Student: Which surface of the target does the binder cover?

Tutor: The target is an immunoglobulin domain-containing protein from Porphyromonadaceae. The helical minibinder lies across a sheet face of aromatic and aliphatic side chains edged with charges, beside a greasy N-terminal segment. All structures and binding effects here are computed estimates, still to be confirmed by experiment.

Student: The target sequence is: MKKVMMLFMVSVFFFAGDVCDGVAQSNEDGIPQIISNTGGEIIARPGSTVQWSYFLLNLENWDIAMLYFQRSGQAPKFIIALGNNGFIYRPTPGDYRFVISCNYSKTNIYITLSDIQTSDEGVYYLVVKKGTTDYFSYGDRLIVKYD

The binder starts as: MELSEEEFEKYKKNAQKLIILFEIMESALRNALKAAEKGDPATAQFYASLFEQVYEDAEKVLQ

Computed backbone of the complex, before any changes:
């Protein structure tokens, strides 16, 4: 089990780095990209609330946006999803500290995480599905600062 | 038989949920298959487990 989980974490990281498969399906309107507003890091204090967002460049009429999380050395987790129809899915049991939303034009996805805990440290990925193609963000590392 | 306004709204709400659950299941299944083809059983297992979880939640919507 431990060796399988470690291999999975590495494979998920490589898979996230395989965003080029989605780029190979680019069209004349440009290459789809998911651009976070964080510069790669999210700094938070315990008990605080943080919000970050993703701009969806050249990615109109997407079907679903999904948030994944992975701690170093652990299996990834599926956190929450937002459908283009506005429906929000959380696996059972869900973590309701996570909230997902988008703007009216559906070009930006917002993530809010309340009551930050040490266990929230790790890398967050937004995956946006359009048709049978998944587009991955680069990843945003959440770092909990005590002082 | 006549469908009440409440029953119709329930069916519509459930269909909206199922569409999204099916999108997640399709992504999970496709990525599990890709991982298996690359010889990566750990990634395949993650996506298979996600598919199973979402499938169980979809069954609850239908009940």
């Amino acid at each position: 089990m431990k060796k399988v989980m470690m291999l999975f974490m590495v494979s998920v990281f490589f898979f996230a780095g395989d965003v080029c498969d989605g780029v190979a399906q680019s069209n004349e309107d440009g290459i789809p990209q998911i651009i976070s507003n964080t510069g790669g890091e999210i700094i938070a204090r315990p008990g605080s609330t943080v919000q970050w967002s993703y701009f969806l460049l050249n990615l109109e009429n997407w079907d679903i946006a999904m948030l994944y999380f992975q701690r170093s050395g652990q299996a990834p987790k599926f956190i929450i999803a937002l459908g283009n129809n506005g429906f929000i899915y959380r696996p059972t049991p869900g973590d309701y500290r996570f909230v997902i939303s988008c703007n009216y034009s559906k070009t930006n996805i917002y993530i809010t995480l309340s009551d930050i805990q040490t266990s929230d440290e790790g890398v967050y990925y937004l995956v946006v599905k359009k048709g049978t193609t998944d587009y991955f963000s680069y990843g945003d590392r959440l770092i909990v600062k005590y002082d | 038989m006549e469908l009440s306004e409440e029953e119709f709204e329930k069916y519509k709400k459930n269909a909206q949920k199922l569409i999204i659950l099916f999108e997640i299941m399709e992504s999970a299944l496709r990525n599990a298959l890709k991982a298996a083809e690359k010889g990566d059983p750990a990634t395949a297992q993650f996506y298979a487990s996600l598919f199973e979880q979402v499938y169980e939640d979809a069954e609850k919507v239908l009940q």

The first step is E23H+Y47F. What do those binder residues touch?

Tutor: Glu23 pairs with target Lys129 but sits near the like-charged Asp63; Tyr47 grazes target Phe15 and Tyr68. Computed binding goes up, making this the template. His23 hydrogen-bonds to Lys129 and packs against Asp63 and Ile64, while Phe47 rests on Tyr68. Relieved repulsion and better packing may both contribute.

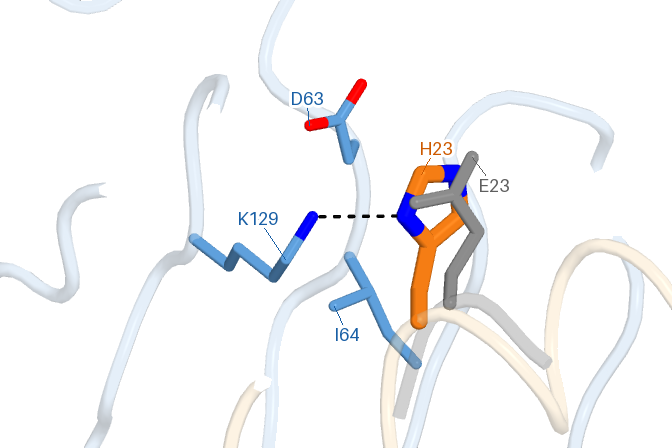
E23H beside target Asp63, Ile64 and Lys129, with the old side chain gray, the new orange and the target blue. These views use one predicted model apiece and draw its polar contacts as dashes; the text goes by what most predictions agree on, which may be fewer bonds.

Student: What about K17I+N31Y+A35F?

Tutor: Lys17 lies on target Phe87, Asn31 hydrogen-bonds to Asp134, and Ala35 brushes Phe15. Computed binding goes down sharply. Ile17 and Tyr31 keep those partners, Tyr31 adds Ala16 and Phe136, and Phe35 reaches Phe8 and Val12. The added contacts don't explain the loss.

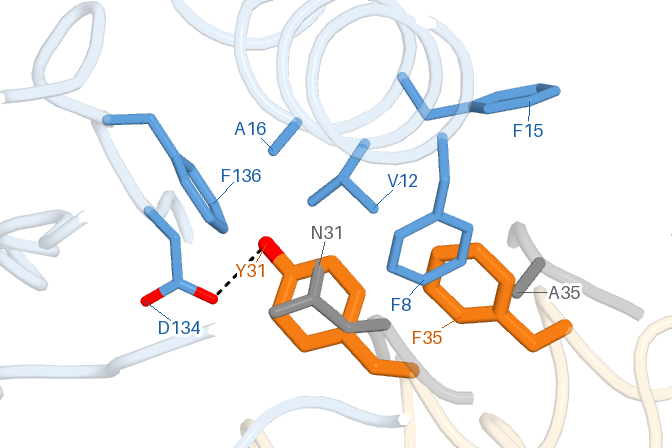
N31Y and A35F with target Phe8, Val12, Asp134 and Phe136.

Student: And E26D+T43V+F47L?

Tutor: Glu26 forms a salt bridge with target Lys129, Thr43 touches Phe8, and Phe47 meets Tyr68. The prediction hardly moves. Asp26 preserves the bridge, Val43 moves to Ser11, and Leu47 only skims Tyr68, suggesting a ring is optional there.

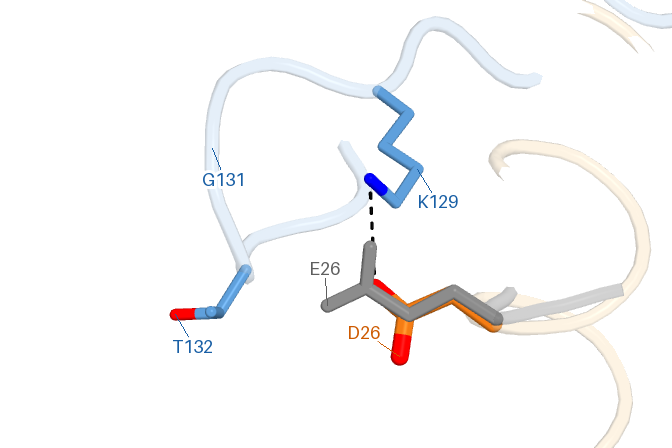
E26D near target Lys129, Gly131 and Thr132.

Student: How does D40L+F47E fare?

Tutor: Asp40, in the binder's loop, grazes target Ser11; Phe47 sits on Tyr68. This comes out far behind in the prediction. Leu40 finds Val12, and Glu47 leaves Tyr68 for Phe13. A charge among aromatic rings may be costly.

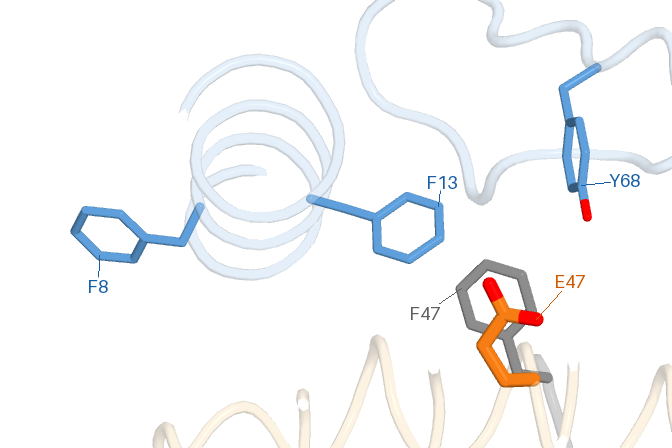
F47E with target Phe8, Phe13 and Tyr68.

Student: What happens with I20V+I24L+N31L?

Tutor: On the first helix, Ile20 covers target Ile64, Gly83, Asn85 and Phe87; Ile24 covers Ile64, Met66, Phe78 and Tyr89; Asn31 bonds to Asp134. The trio comes out ahead in the prediction and becomes the template. Val20 releases Asn85, Leu24 releases Ile64, and Leu31 packs against Asp134 and Phe136. Binder Arg30 regains a salt bridge to Asp134. Hydrophobic fit probably improves, though no single substitution can be credited.

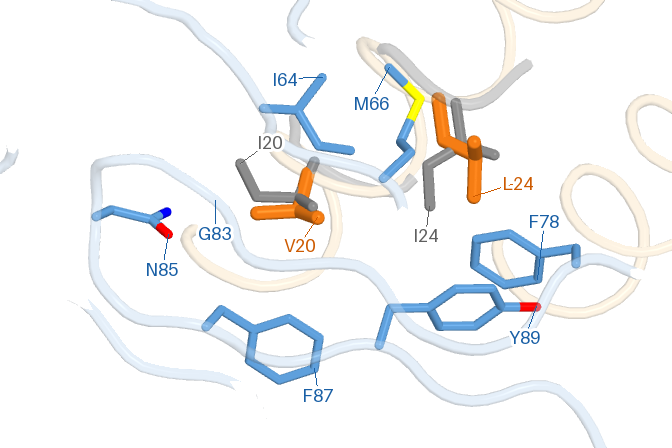
I24L and I20V over target Ile64, Met66, Phe78, Phe87 and Tyr89.

Student: And I19V+S27L+F47K?

Tutor: Ile19 skims target Asn85, Ser27 touches Met66 and hydrogen-bonds to Asp134, and Phe47 rests on Tyr68. Computed binding goes down steeply. Val19 changes little, and Lys47 hydrogen-bonds to Tyr68. Leu27 adds Val127 and Lys129 but cannot make serine's bond, while binder Leu24 loses Phe78. Crowding at 27 or charge at 47 could be responsible.

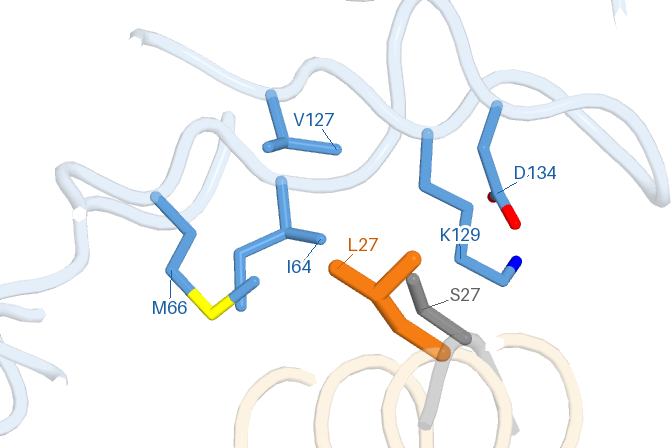
S27L among target Met66, Val127, Lys129 and Asp134.

Student: What does V20R+E26K+D57N do?

Tutor: Val20 nestles against target Ile64, Gly83 and Phe87, Glu26 pairs with Lys129, and Asp57 hydrogen-bonds to Tyr89. The variant falls far behind in the prediction, with no reliable placement. Arginine may not suit the greasy patch, and Lys26 would face another positive charge.

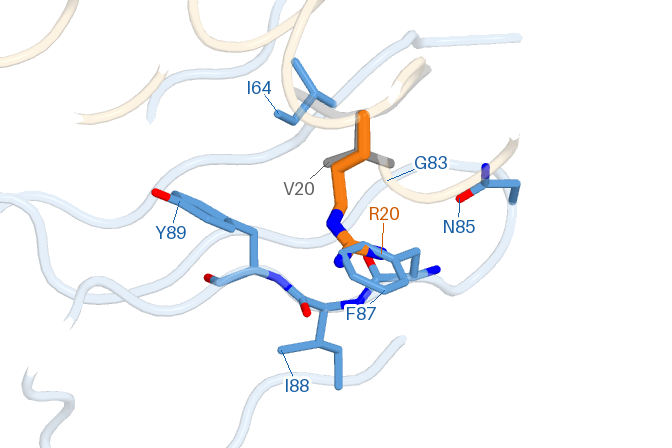
V20R overlaid on the template's pose, near target Ile64, Gly83 and Phe87.

Student: And L21A+K38P+T43Y?

Tutor: Leu21 leans on target Tyr89, Lys38 pairs with Asp18, and Thr43 touches Phe8. Computed binding goes down heavily, and the binder's position becomes uncertain. Alanine offers less packing surface, proline can disrupt a helix, and tyrosine adds bulk; any might matter.

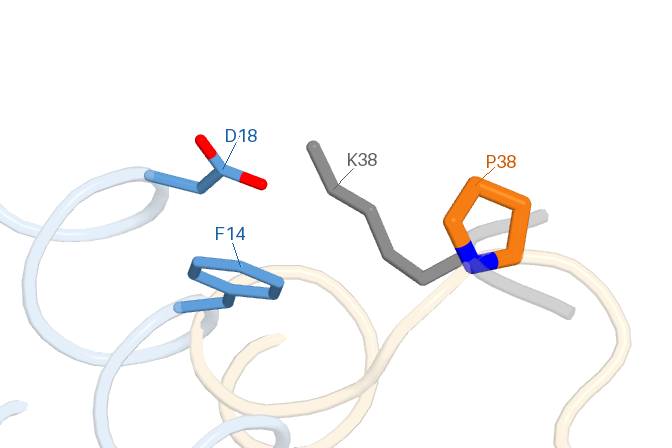
K38P overlaid on the template's pose, near target Phe14 and Asp18.

Student: What of K17A+L21K+L50P?

Tutor: Lys17 contacts target Phe87, Leu21 contacts Tyr89, and Leu50 spans Tyr68 and Phe78. The predicted result is far behind the template. Ala17 and Lys21 keep their partners, but Pro50 loses Tyr68. Proline plausibly distorts the second helix, and Lys21 brings charge to a nonpolar contact.

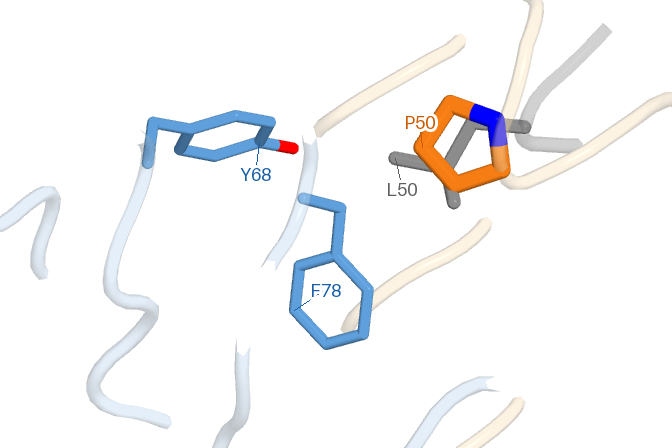
L50P beside target Tyr68 and Phe78.

Student: How about E26I+L31P+K34R?

Tutor: Glu26 pairs with target Lys129, Leu31 lies on Asp134 and Phe136, and Lys34 on Phe15 and Val19. Computed binding goes down. Ile26 retains only packing, Pro31 moves to Val12 and Phe13, and Arg34 bonds to Phe15's backbone. Binder Arg30 loses its bridge to Asp134, perhaps because proline disturbs the helix beside it.

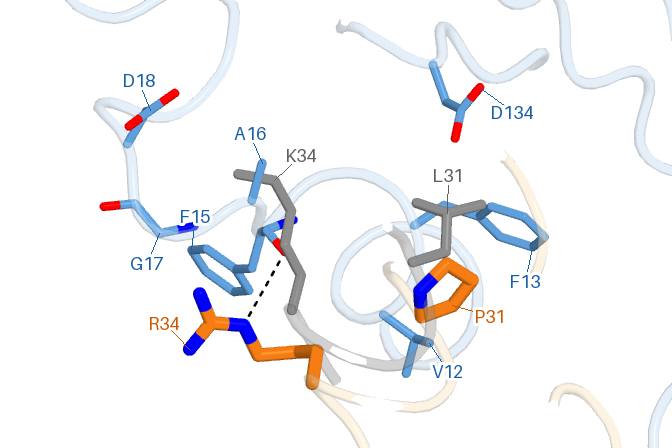
K34R and L31P with target Val12, Phe13, Phe15 and Asp134.

Student: And K17E+K38R?

Tutor: Lys17 rests on target Phe87, and Lys38 pairs with Asp18. Computed binding stays about level. Glu17 still touches Phe87, while Arg38 has no lasting partner, so the Asp18 bridge seems dispensable.

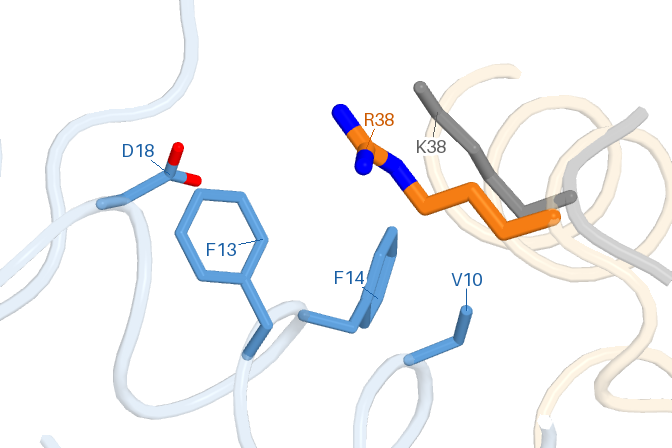
K38R near target Phe13, Phe14 and Asp18.

Student: What happens with E26P+K34R+V54F?

Tutor: Glu26 bridges to target Lys129, Lys34 lies on Phe15 and Val19, and Val54 touches Tyr89. The prediction is essentially unchanged. Pro26 nearly lets go of Lys129, Arg34 pairs with Asp18 and meets Phe14 and Phe136, and Phe54 adds Phe78. Gains may offset losses, though tolerating a mid-helix proline is surprising.

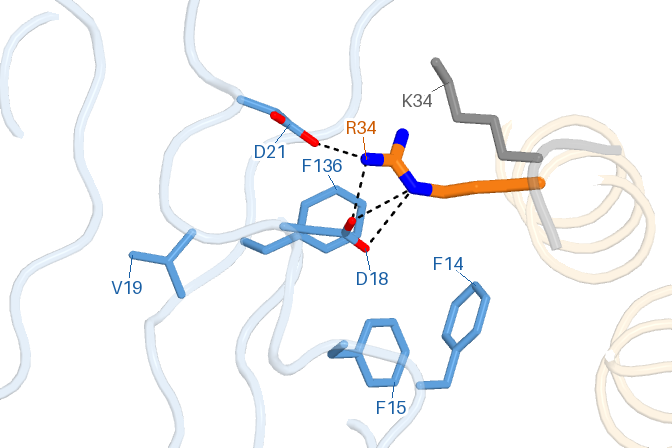
K34R among target Phe14, Asp18 and Phe136.

Student: And Q16K+K17E+K38R?

Tutor: Gln16 makes a backbone hydrogen bond with target Asn85; Lys17 meets Phe87, and Lys38 meets Asp18. It ties in the prediction. Lys16 keeps the bond, Glu17 keeps Phe87, and Arg38 now lies on Val10, Phe13 and Phe14. These edge positions appear permissive.

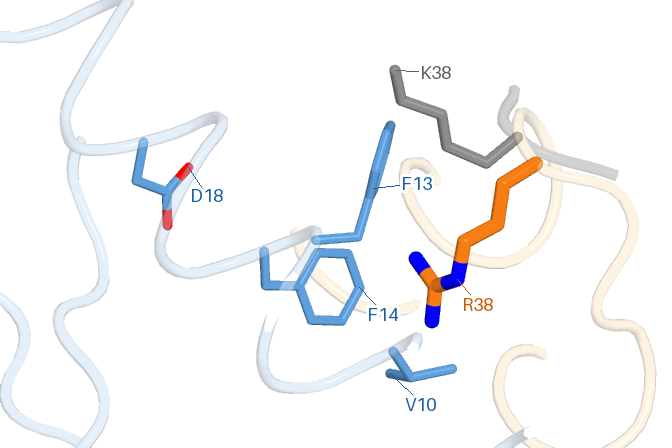
K38R with target Val10, Phe13, Phe14 and Asp18.

Student: What about Q16K+T43S+F46E?

Tutor: Gln16 bonds to target Asn85, Thr43 touches Phe8, and Phe46 covers Tyr68, Pro76, Lys77 and Phe78. Computed binding holds roughly steady. The binder shifts: Lys16 keeps Asn85, Glu46 touches Ala75, and Ser43 and Phe47 reach Pro76, possibly compensating for the lost ring.

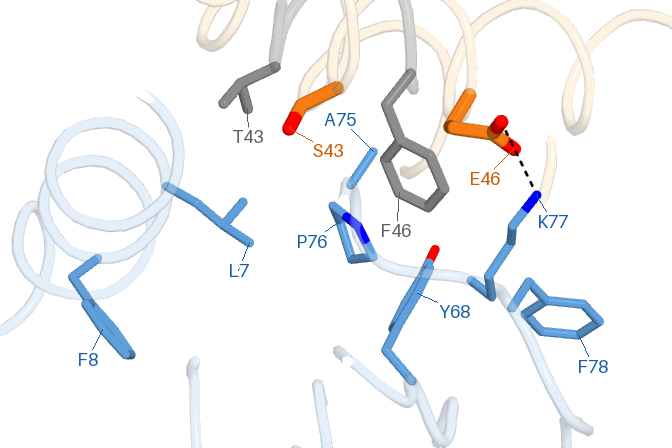
F46E and T43S near target Tyr68, Ala75, Pro76 and Lys77.

Student: And K38R+F46E?

Tutor: Lys38 pairs with target Asp18, and Phe46 covers that same patch around Pro76. Neither design leads in the prediction. The binder shifts again, Arg38 disengages, and Glu46 forms a salt bridge with Lys77, which may replace some packing.

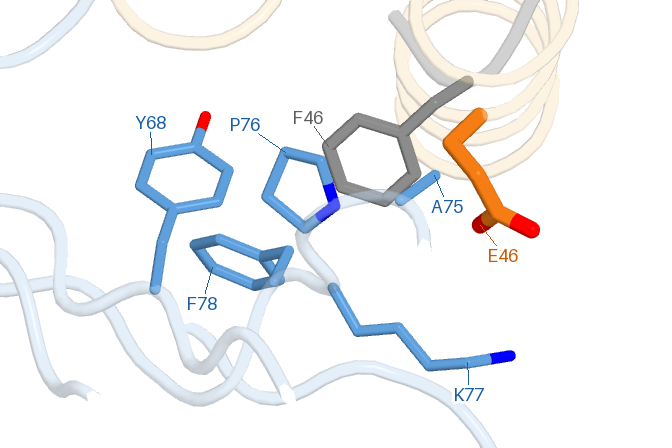
F46E beside target Ala75, Pro76 and Lys77.

Student: What does A42E+Q53R do?

Tutor: Ala42 has no regular target partner, and Gln53 only brushes target Tyr89. Computed binding barely changes. Glu42 and Arg53 remain equally detached, probably explaining the tolerance.

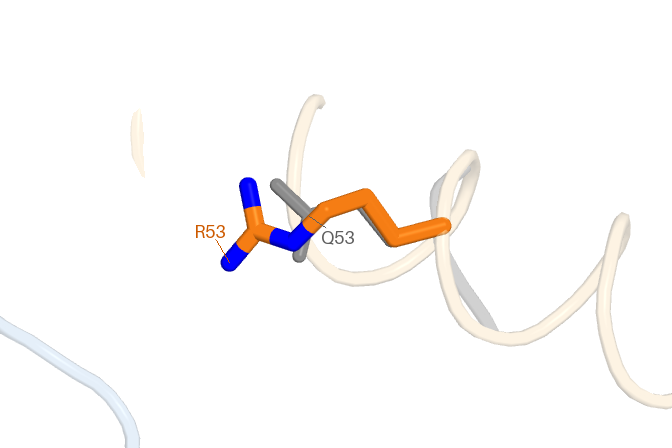
Q53R, with no target residue near enough to draw.

Student: And A15N+K38R+Q53R?

Tutor: Ala15 makes no lasting contact, Lys38 pairs with target Asp18, and Gln53 skims Tyr89. The prediction is about even. The binder repositions, with Asn15 and Arg38 free and Arg53 still skimming, so these sites likely contribute little.

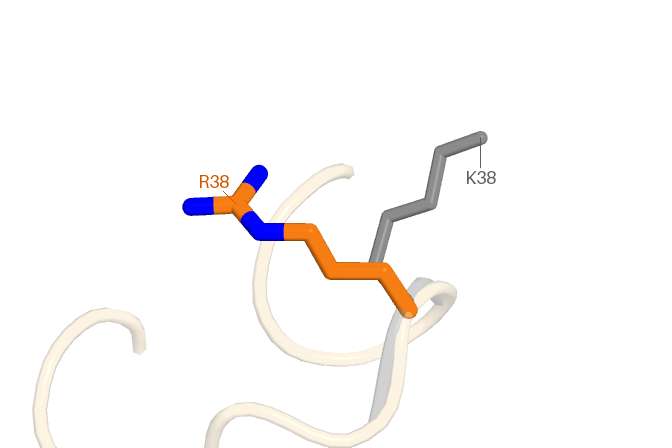
K38R with the old binder overlaid on the new pose, and no target residue near enough to draw.

Student: How does K17R+L24S+R30Q fare?

Tutor: Lys17 touches target Phe87, Leu24 sits on Met66, Phe78 and Tyr89, and Arg30 holds Asp134 and Thr132's backbone. Computed binding goes down a long way, and no dependable complex emerges. Serine would leave the hydrophobic center underfilled, and glutamine cannot form arginine's salt bridge; either could account for it.

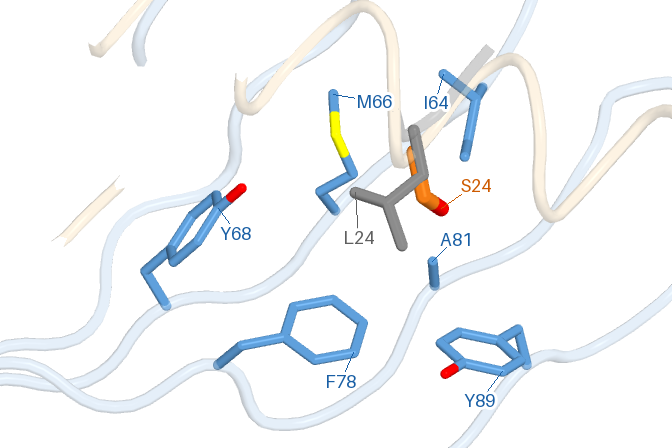
L24S overlaid on the template's pose, near target Met66, Phe78 and Tyr89.

Student: Which design is best overall?

Tutor: The template carrying E23H+Y47F and I20V+I24L+N31L, which comes out ahead of the start with a confidently predicted interface: MELSEEEFEKYKKNAQKLIVLFHLMESALRLALKAAEKGDPATAQFFASLFEQVYEDAEKVLQ

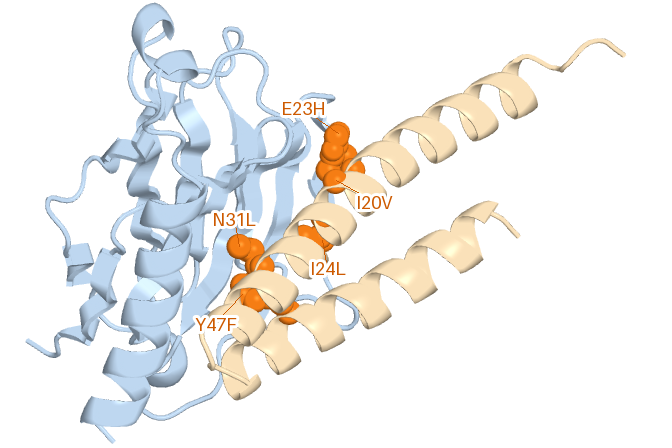
The final complex, target pale blue and binder pale orange, with side chains changed from the start as orange spheres.

Student: So what does this target want?

Tutor: The predictions favor aliphatic side chains at binder positions 20, 21, 24 and 50, covering target Ile64, Met66, Tyr68, Phe78, Phe87 and Tyr89. They favor an uncharged hydrophobic residue at 47 and leucine at 31, against target Phe136. Along the polar rim, they favor binder His23 by target Lys129, and a small Ser27 plus Arg30 at target Asp134. Binder positions 16, 38, 42, 46 and 53 look more forgiving.

Avoid charge at 20, 21 or 47, a small polar residue at 24, added bulk at 27, and proline at 31 or 50. Because substitutions come in groups, each preference is an inference, and more contacts alone do not raise computed binding.